Client: An arginine with acidic neighbours marks the largely helical site on my target, tetracycline repressor protein class A. My binder is a nanobody.

The target sequence is: MPTPPRGRDATAAKPDTAPPGREQTRQRVVDAAIDLLTRGGRDAVTTRAVADAAGLQPPAIYRLFGDKEGLLDAVAEHGFTAFLATKHIDPDPQDPIEDLRNGWDVAVEFGLANPALFTLMYAEPARSDSPAFRTGMEILMGRVGRLAAGGWLRLDEELAAQTIHATARGAVLTWLSLPEDRRDPALFTTLRESMVTAVTQQEPAVRDAGPAGAARALRAVLPEETLLSSGERHLLREWLNRLATES

The starting nanobody is: DVQLVESGGGLVQAGGSLRLSCAASGFTISSTNMYWGRQAPGKGREWVSGIFRNGDVTAYASSVKGRFTISRDNAKNTLYLQMNNLKPEDTALYYCVKDNYDGGKLVSSPSDFFYWGQGTQVTVSS

This is the structural model for those sequences.
Amino acid sequence: MPTPPRGRDATAAKPDTAPPGREQTRQRVVDAAIDLLTRGGRDAVTTRAVADAAGLQPPAIYRLFGDKEGLLDAVAEHGFTAFLATKHIDPDPQDPIEDLRNGWDVAVEFGLANPALFTLMYAEPARSDSPAFRTGMEILMGRVGRLAAGGWLRLDEELAAQTIHATARGAVLTWLSLPEDRRDPALFTTLRESMVTAVTQQEPAVRDAGPAGAARALRAVLPEETLLSSGERHLLREWLNRLATES
Amino acid sequence: DVQLVESGGGLVQAGGSLRLSCAASGFTISSTNMYWGRQAPGKGREWVSGIFRNGDVTAYASSVKGRFTISRDNAKNTLYLQMNNLKPEDTALYYCVKDNYDGGKLVSSPSDFFYWGQGTQVTVSS
Repeated sequence: MPTPPRGRDATAAKPDTAPPGREQTRQRVVDAAIDLLTRGGRDAVTTRAVADAAGLQPPAIYRLFGDKEGLLDAVAEHGFTAFLATKHIDPDPQDPIEDLRNGWDVAVEFGLANPALFTLMYAEPARSDSPAFRTGMEILMGRVGRLAAGGWLRLDEELAAQTIHATARGAVLTWLSLPEDRRDPALFTTLRESMVTAVTQQEPAVRDAGPAGAARALRAVLPEETLLSSGERHLLREWLNRLATES
Repeated sequence: DVQLVESGGGLVQAGGSLRLSCAASGFTISSTNMYWGRQAPGKGREWVSGIFRNGDVTAYASSVKGRFTISRDNAKNTLYLQMNNLKPEDTALYYCVKDNYDGGKLVSSPSDFFYWGQGTQVTVSS
């Protein structure tokens, strides 16, 4: 995942009926669960362990989150949202391929700084429909859409997104699975640049977006056009010359 | 042009400390992943440590973890390696390394993924 989105984060509208004490209690439980997850992985996060750490009885956990999977979803969403709050995301980047690299690096940094959360979000198939996972995919699809609109993609949007996702996820999970003496930091640059090569073309189909760029592209092929008369080609070339310089 | 100028190497007794510096020019050091690599006599190059472009994550080879610390000073555009409790097996030519990609450009070979400096010699006597 190149860049996590700010979809359903803590700034989203809350239910008007939620009491203030319940929200503070919910947050305390989530914080305790994050600590347990970080120390002992998914299996350490049990309803009993979390209740004990938060100073509650197990039925309170059930009422707040439904079940263990609901608690884990809340933990993942909170951790992901907190991470996103520390990152600057450019909604309109000037260099879309460098933006792709940065987003990929941000996703990798999240996983390396938060291995238990990353594993929870991206290594468990059942969590592929979680709110945190969906938010991450929304950010990725936004980036891919901008690349497509600028003519930078070599693959269709869905395959591009899957490839970007797979390489970032694979880089982190592979790194975490290796013994420390076999970890080579060049893994990340190698996979990132392999992904960029596979997903993008270095010269966009239209080098400049907009009317001027389209005019330059069409002008380049105009001498070979045979559907128009010589007079029609001459006039079209004059119009394209004007459009190519008016932007 | 990109330049990486390493300094701070030298001869040191086992158990001692050194701090390596890498003055970078031609790019902003916080815009890319940075690394230290080394090559001991008669051996291949190996990675020592890395710091990611966003600055939150560092990584270390197991042989140096707990003894070496990578850092950078973005205002000075300089990368550092603090080496403590040095051992004779740390004797090597130490290189400052950056990602060798510049927006949009394809490269044809994994050896082109990185730009290596000239290196600074560290010699640890027993």

How far can I trust your answers?

Consultant: Every structure and outcome here is a model's prediction, plausible but untested by experiment. Numbering runs sequentially along each chain, without an antibody scheme. Edited residues are the binder's, and the partners they touch are the target's.

Client: What about Gly103 to Met in CDR3? The glycine only grazes the target's Asp95, Glu98 and Arg101.

Consultant: Predicted binding is essentially unchanged. Methionine finds no lasting partner, so it probably neither adds anything nor gets in the way. The starting design remains the current lead.

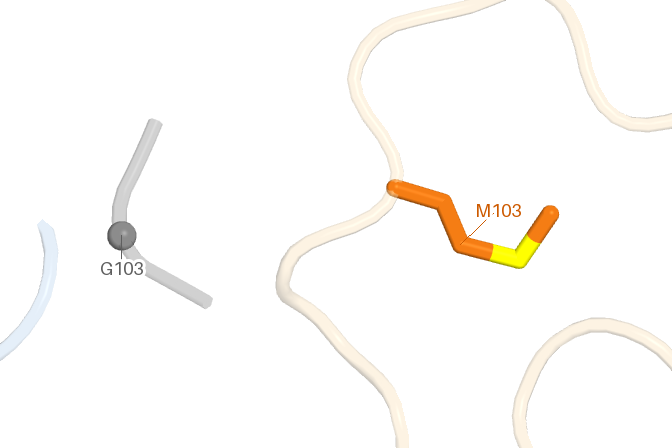
Gly103 to Met, with no target residue near enough to draw; close-ups show old side chains in gray, new ones in orange and target residues in blue. Here and below, any dashes link polar atoms that lie close in one sampled model; the description keeps to bonds found in a majority of the models.

Client: Suppose CDR3 takes Leu106 to Met, Phe113 to Asn and Phe114 to Ser. The leucine rests against Thr197 and Gln202, Phe113 against Thr189 and Thr190, and Phe114 against Ala186 and Thr189.

Consultant: Predicted affinity is lower, and the mutant is dropped. It has no reliable placement on the target. Replacing two rings with small polar groups plausibly costs packing, though the three edits cannot be separated.

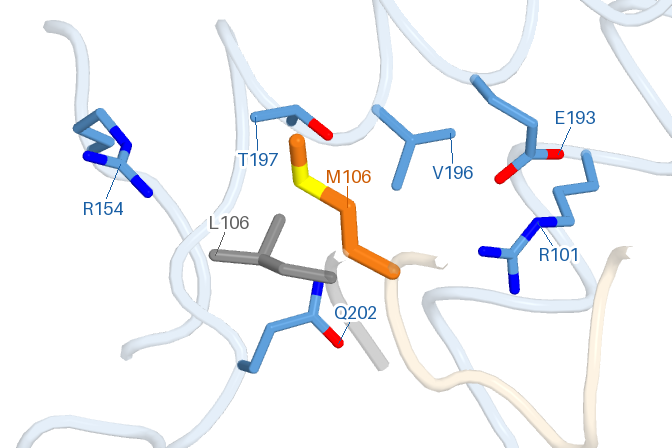
Leu106 to Met, laid onto the earlier pose near the target's Val196, Thr197 and Gln202.

Client: And Asn33 to Gln, Arg53 to Leu and Gly104 to Phe? Asn33 in CDR1 skims Asp105 and Arg192. Arg53 in CDR2 forms salt bridges with Glu98 and Asp105, and the Gly104 backbone hydrogen bonds to Gln202.

Consultant: This combination is predicted to be very damaging, so it is not kept. The pose is too uncertain to read. Leucine cannot pair with acids, which is one likely cost, but the other edits may contribute.

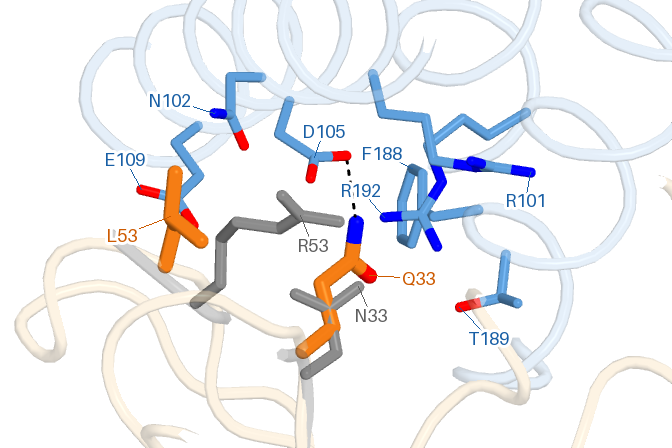
Arg53 to Leu and Asn33 to Gln, near the target's Asn102, Asp105 and Arg192.

Client: How do Asp99 to Gln and Phe113 to Glu fare? Asp99 in CDR3 hydrogen bonds to Thr189 and pairs with Arg192, while Phe113 covers Thr189 and Thr190.

Consultant: Predicted binding is sharply reduced, and the current lead stays. No dependable pose emerges. Glutamine lacks the charge for a salt bridge, and glutamate puts a charge where a ring packed; either could matter.

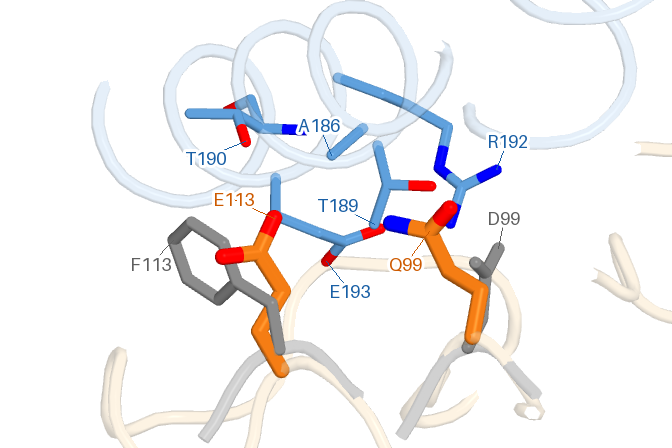
Phe113 to Glu and Asp99 to Gln, laid onto the earlier pose beside the target's Thr189, Thr190 and Arg192.

Client: In CDR2, what about Phe52 to Trp with Gly55 to Glu? Phe52 lies against Glu109, Leu112 and Phe188, and Gly55 just brushes Glu109.

Consultant: Predicted binding is improved, and this becomes the current lead. Tryptophan keeps the same partners, perhaps covering that largely hydrophobic patch more fully, and the Glu55 backbone hydrogen bonds to Glu109. The binder's Asn33 gains a bond to Asp105, while its Gly104 loses the one to Gln202. The credit belongs to the pair.

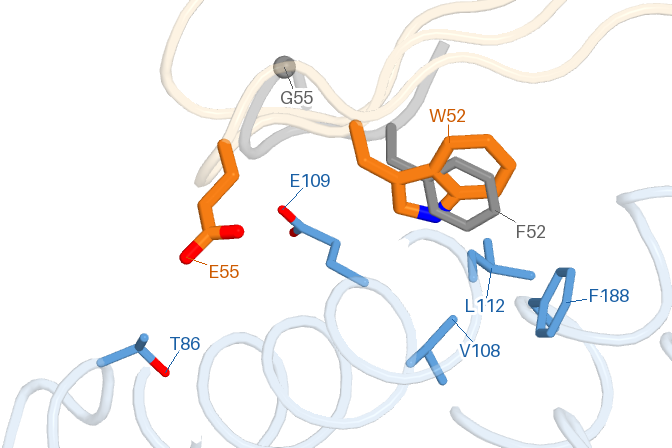
Phe52 to Trp and Gly55 to Glu, by the target's Glu109, Leu112 and Phe188.

Client: Consider Tyr35 to Leu and Leu106 to Trp. Tyr35 in CDR1 sits on Pro185, and Leu106 now has no stable partner.

Consultant: The predicted effect is strongly negative, so neither is kept. Leu35 touches Pro185 and Ala186, and Trp106 reaches Thr197, Thr200, Gln201 and Gln202. But the pose moves, parting the binder's Trp52 from Glu109 and its Arg53 from Glu98. The new contacts apparently fail to repay that disturbance.

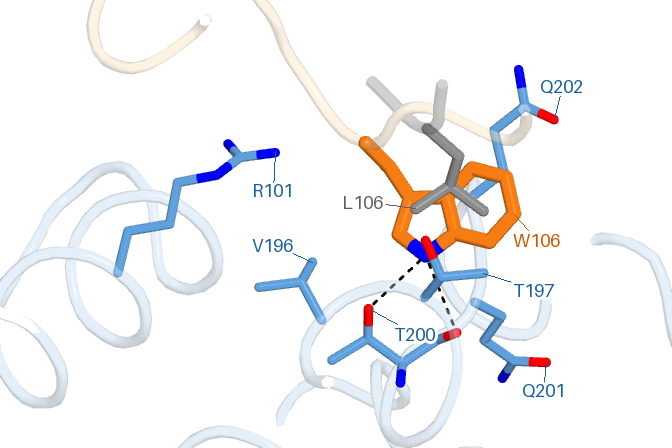
Leu106 to Trp, beside the target's Thr197, Thr200, Gln201 and Gln202.

Client: What does Asp99 to Glu do alone? In the current lead, the aspartate pairs with Arg192 and lies near the like-charged Asp105.

Consultant: It is expected to help, giving a new current lead. Glu99 keeps the salt bridge and adds a hydrogen bond to Thr189, although Asp105 remains close. The binder's Tyr101 also gains a bond to Glu98. An extra methylene probably lets the acid reach both partners comfortably.

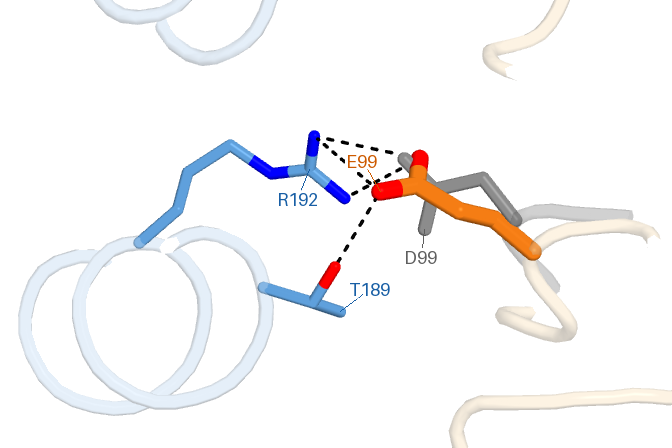
Asp99 to Glu, with the target's Thr189 and Arg192.

Client: And Gly104 to Tyr? The glycine makes only glancing contact with Asp95, Ile97, Arg101 and Gln202.

Consultant: That edit is expected to hurt and is left behind. Tyrosine packs on Thr197 and hydrogen bonds to Thr200, Gln201 and Gln202, while the binder's Tyr101 stops packing on Glu98. The contacts do not readily explain the loss; the loop may need glycine's flexibility.

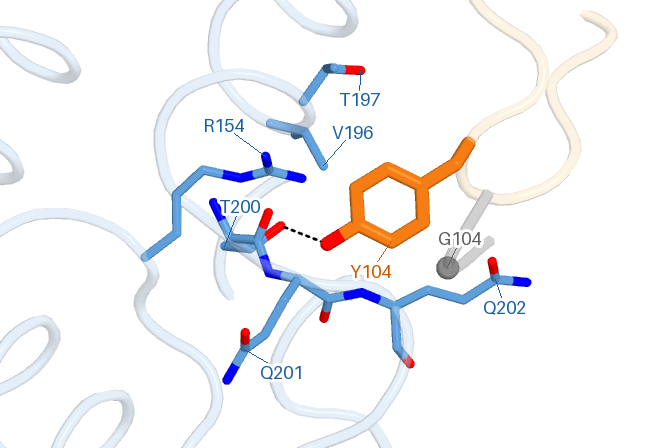
Gly104 to Tyr, near the target's Thr197, Thr200, Gln201 and Gln202.

Client: Take Arg53 to Lys, Tyr101 to Gln and Pro110 to Gly. Arg53 bridges Glu98 and Asp105, Tyr101 lies on the target's Glu98 and Arg101, and Pro110 in CDR3 has no regular contact.

Consultant: Predicted affinity is much lower, and the current lead stands. Lys53 holds Glu98 and bonds to the target's Asn102 but misses Asp105. Gln101 hardly reaches the target, and Gly110 finds no partner. Lost charge pairing, lost packing and a looser loop are all possible causes.

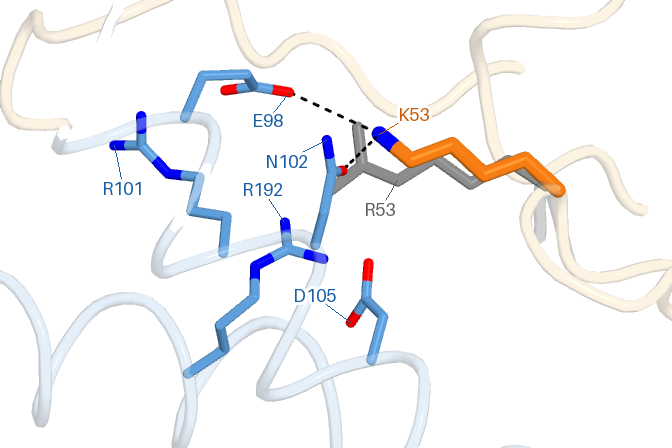
Arg53 to Lys, among the target's Glu98, Asn102 and Asp105.

Client: What of Asn33 to His and Phe114 to Ile? Asn33 hydrogen bonds to Asp105, and Phe114 rests on Ala186 and Thr189.

Consultant: Predicted binding is greatly reduced, so both are discarded. His33 preserves the bond, but Ile114 touches Pro185 and Ala186 and leaves Thr189. The binder's Trp52 and Asn54 also lose contacts. A branched side chain may substitute poorly for the flat ring, though histidine could share the blame.

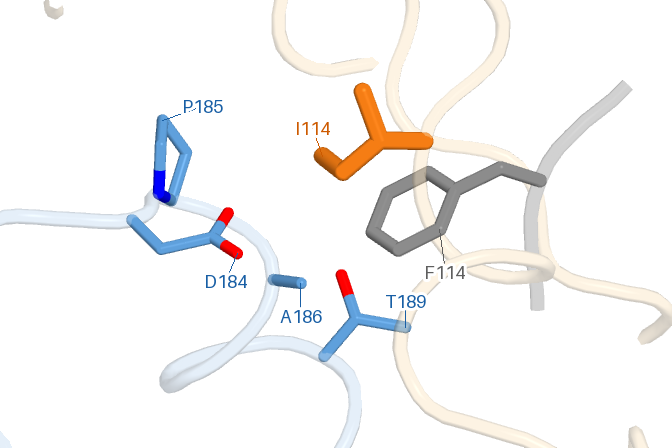
Phe114 to Ile, near the target's Pro185, Ala186 and Thr189.

Client: How about Asn33 to Phe, Tyr101 to Lys and Asp102 to Val? Asn33 bonds to Asp105, Tyr101 bonds to Glu98 and packs on it and the target's Arg101, and Asp102 has no consistent partner.

Consultant: The set is predicted to be advantageous and becomes the current lead. Phe33 settles on Pro185 as the binder's Tyr35 leaves it. Lys101 keeps the packing and forms a salt bridge to Glu98, which the binder's Arg53 releases. Val102 packs on Glu193, and its backbone and that of the binder's Gly103 hydrogen bond to it. Removing an acid may ease that approach, but no edit is isolated.

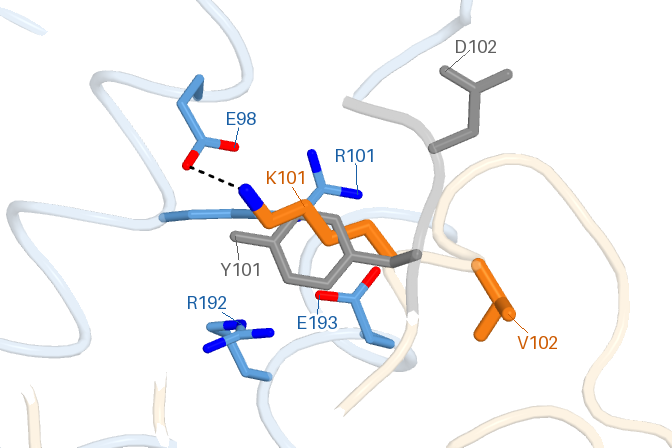
Tyr101 to Lys and Asp102 to Val, with the target's Glu98, Arg101 and Glu193.

Client: What happens with Thr32 to Tyr in CDR1? The threonine has no sustained contact with the target.

Consultant: Predicted affinity is higher, so it joins the current lead. Tyrosine has no sustained contact either. A backbone bond to Glu109 passes from the binder's Asn54 to its Arg53, and Glu99 is no longer close to Asp105. The benefit may be indirect, through loop shape.

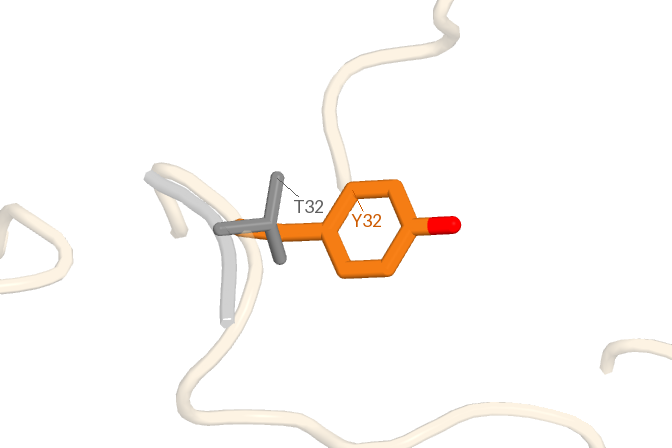
Thr32 to Tyr, with no target residue within drawing distance.

Client: And Asn100 to Phe in CDR3? The asparagine only skims Thr189 and Glu193.

Consultant: The predicted effect is heavily negative, and asparagine stays. The ring merely grazes those residues and Arg192, so the contacts offer no explanation. Asparagine might support the loop's conformation.

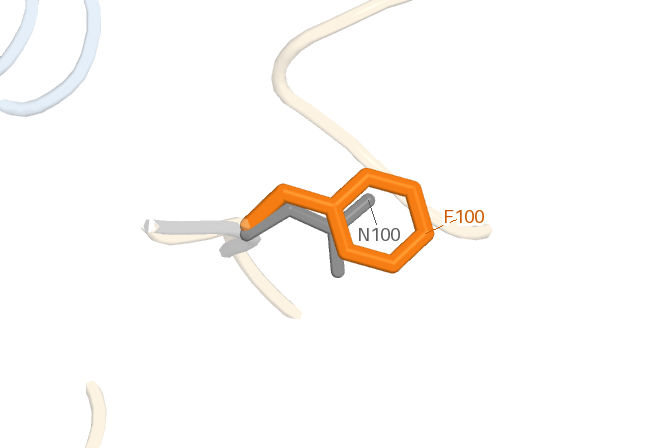
Asn100 to Phe, with no target residue close enough to show.

Client: What about Val57 to Ala with Asn100 to Glu? Val57 in CDR2 packs on Glu109 and Leu112, and Asn100 still lightly touches Thr189 and Glu193.

Consultant: Together they are expected to hurt, and the current lead is retained. Ala57 keeps Glu109 but loses Leu112, while Glu100 remains peripheral. Reduced hydrophobic cover could be responsible, as could losing the asparagine again.

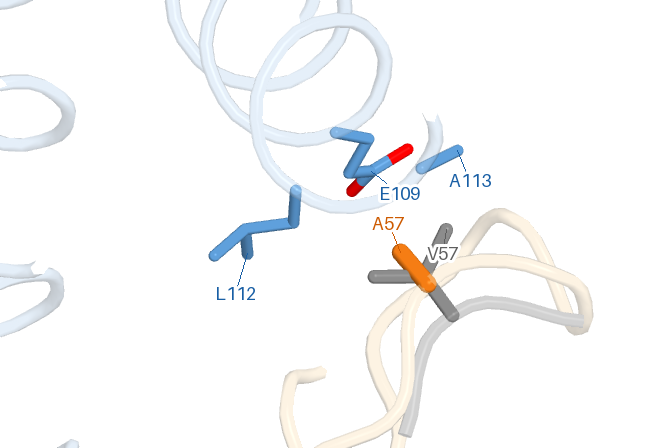
Val57 to Ala, beside the target's Glu109, Leu112 and Ala113.

Client: Consider Asn54 to Arg, Phe113 to Glu and Phe114 to Gln. Asn54 in CDR2 lies against Glu109, Phe113 against Thr190 and Glu193, and Phe114 against Ala186 and Thr189.

Consultant: Predicted binding falls steeply, and the mutant is set aside. Its position on the target is unresolved. Losing both rings and placing an acid near Glu193 are plausible causes, while the arginine's own effect is unknown.

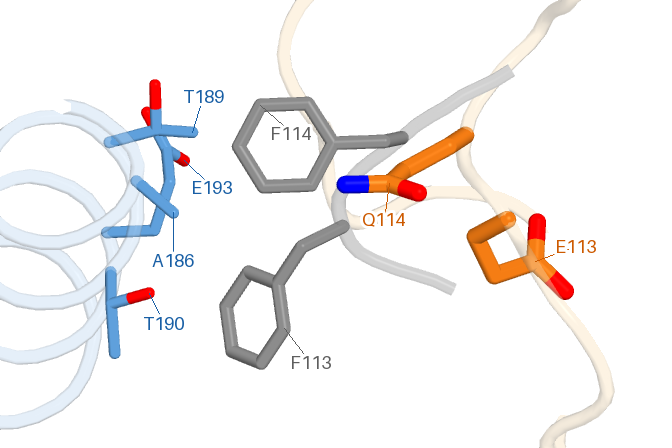
Phe113 to Glu and Phe114 to Gln, laid onto the earlier pose by the target's Ala186, Thr189, Thr190 and Glu193.

Client: Which design comes out best overall?

Consultant: The one carrying Thr32 to Tyr, Asn33 to Phe, Phe52 to Trp, Gly55 to Glu, Asp99 to Glu, Tyr101 to Lys and Asp102 to Val. Its predicted binding is greatly improved over the start, and its modelled interface is confident.

Its sequence is: DVQLVESGGGLVQAGGSLRLSCAASGFTISSYFMYWGRQAPGKGREWVSGIWRNEDVTAYASSVKGRFTISRDNAKNTLYLQMNNLKPEDTALYYCVKENKVGGKLVSSPSDFFYWGQGTQVTVSS

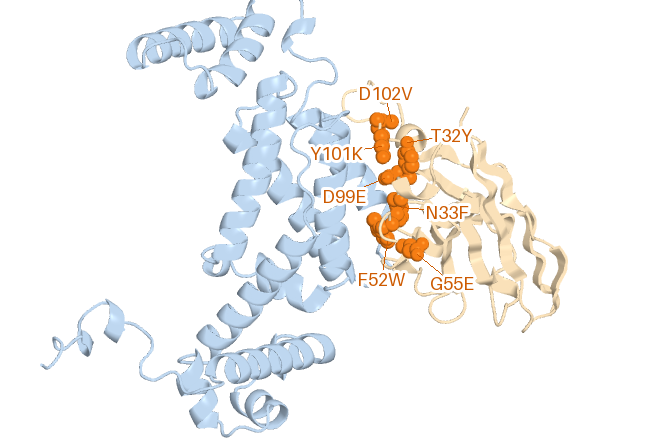
The final complex, with the target pale blue, the binder pale orange and side chains that differ from the start as orange spheres.

Client: So what does this target want from a binder?

Consultant: The predictions favor aromatic cover beside matched charges. The binder's Trp52 and Val57 cover Leu112 and Glu109, with Trp52 also reaching Phe188. Its Phe33 and framework Trp47 meet Pro185, and its Phe113 and Phe114 lie along the helix from Ala186 to Glu193. The target's Arg192 suits an acid at binder position 99, preferably glutamate. Its Asp105 and Glu98 suit positive side chains, supplied by Arg53 and Lys101, while its Glu193 takes backbone bonds from Val102 and Gly103. Tyrosine is favored at binder position 32, without direct contact.

The predictions argue against bulky rings at binder positions 100 and 104. They also discourage replacing Arg53, Phe113 or Phe114, or removing the charge at 99, though that evidence comes only from combined edits. Extra contacts around the target's Thr200 to Gln202 bring no predicted gain in either mutant that makes them.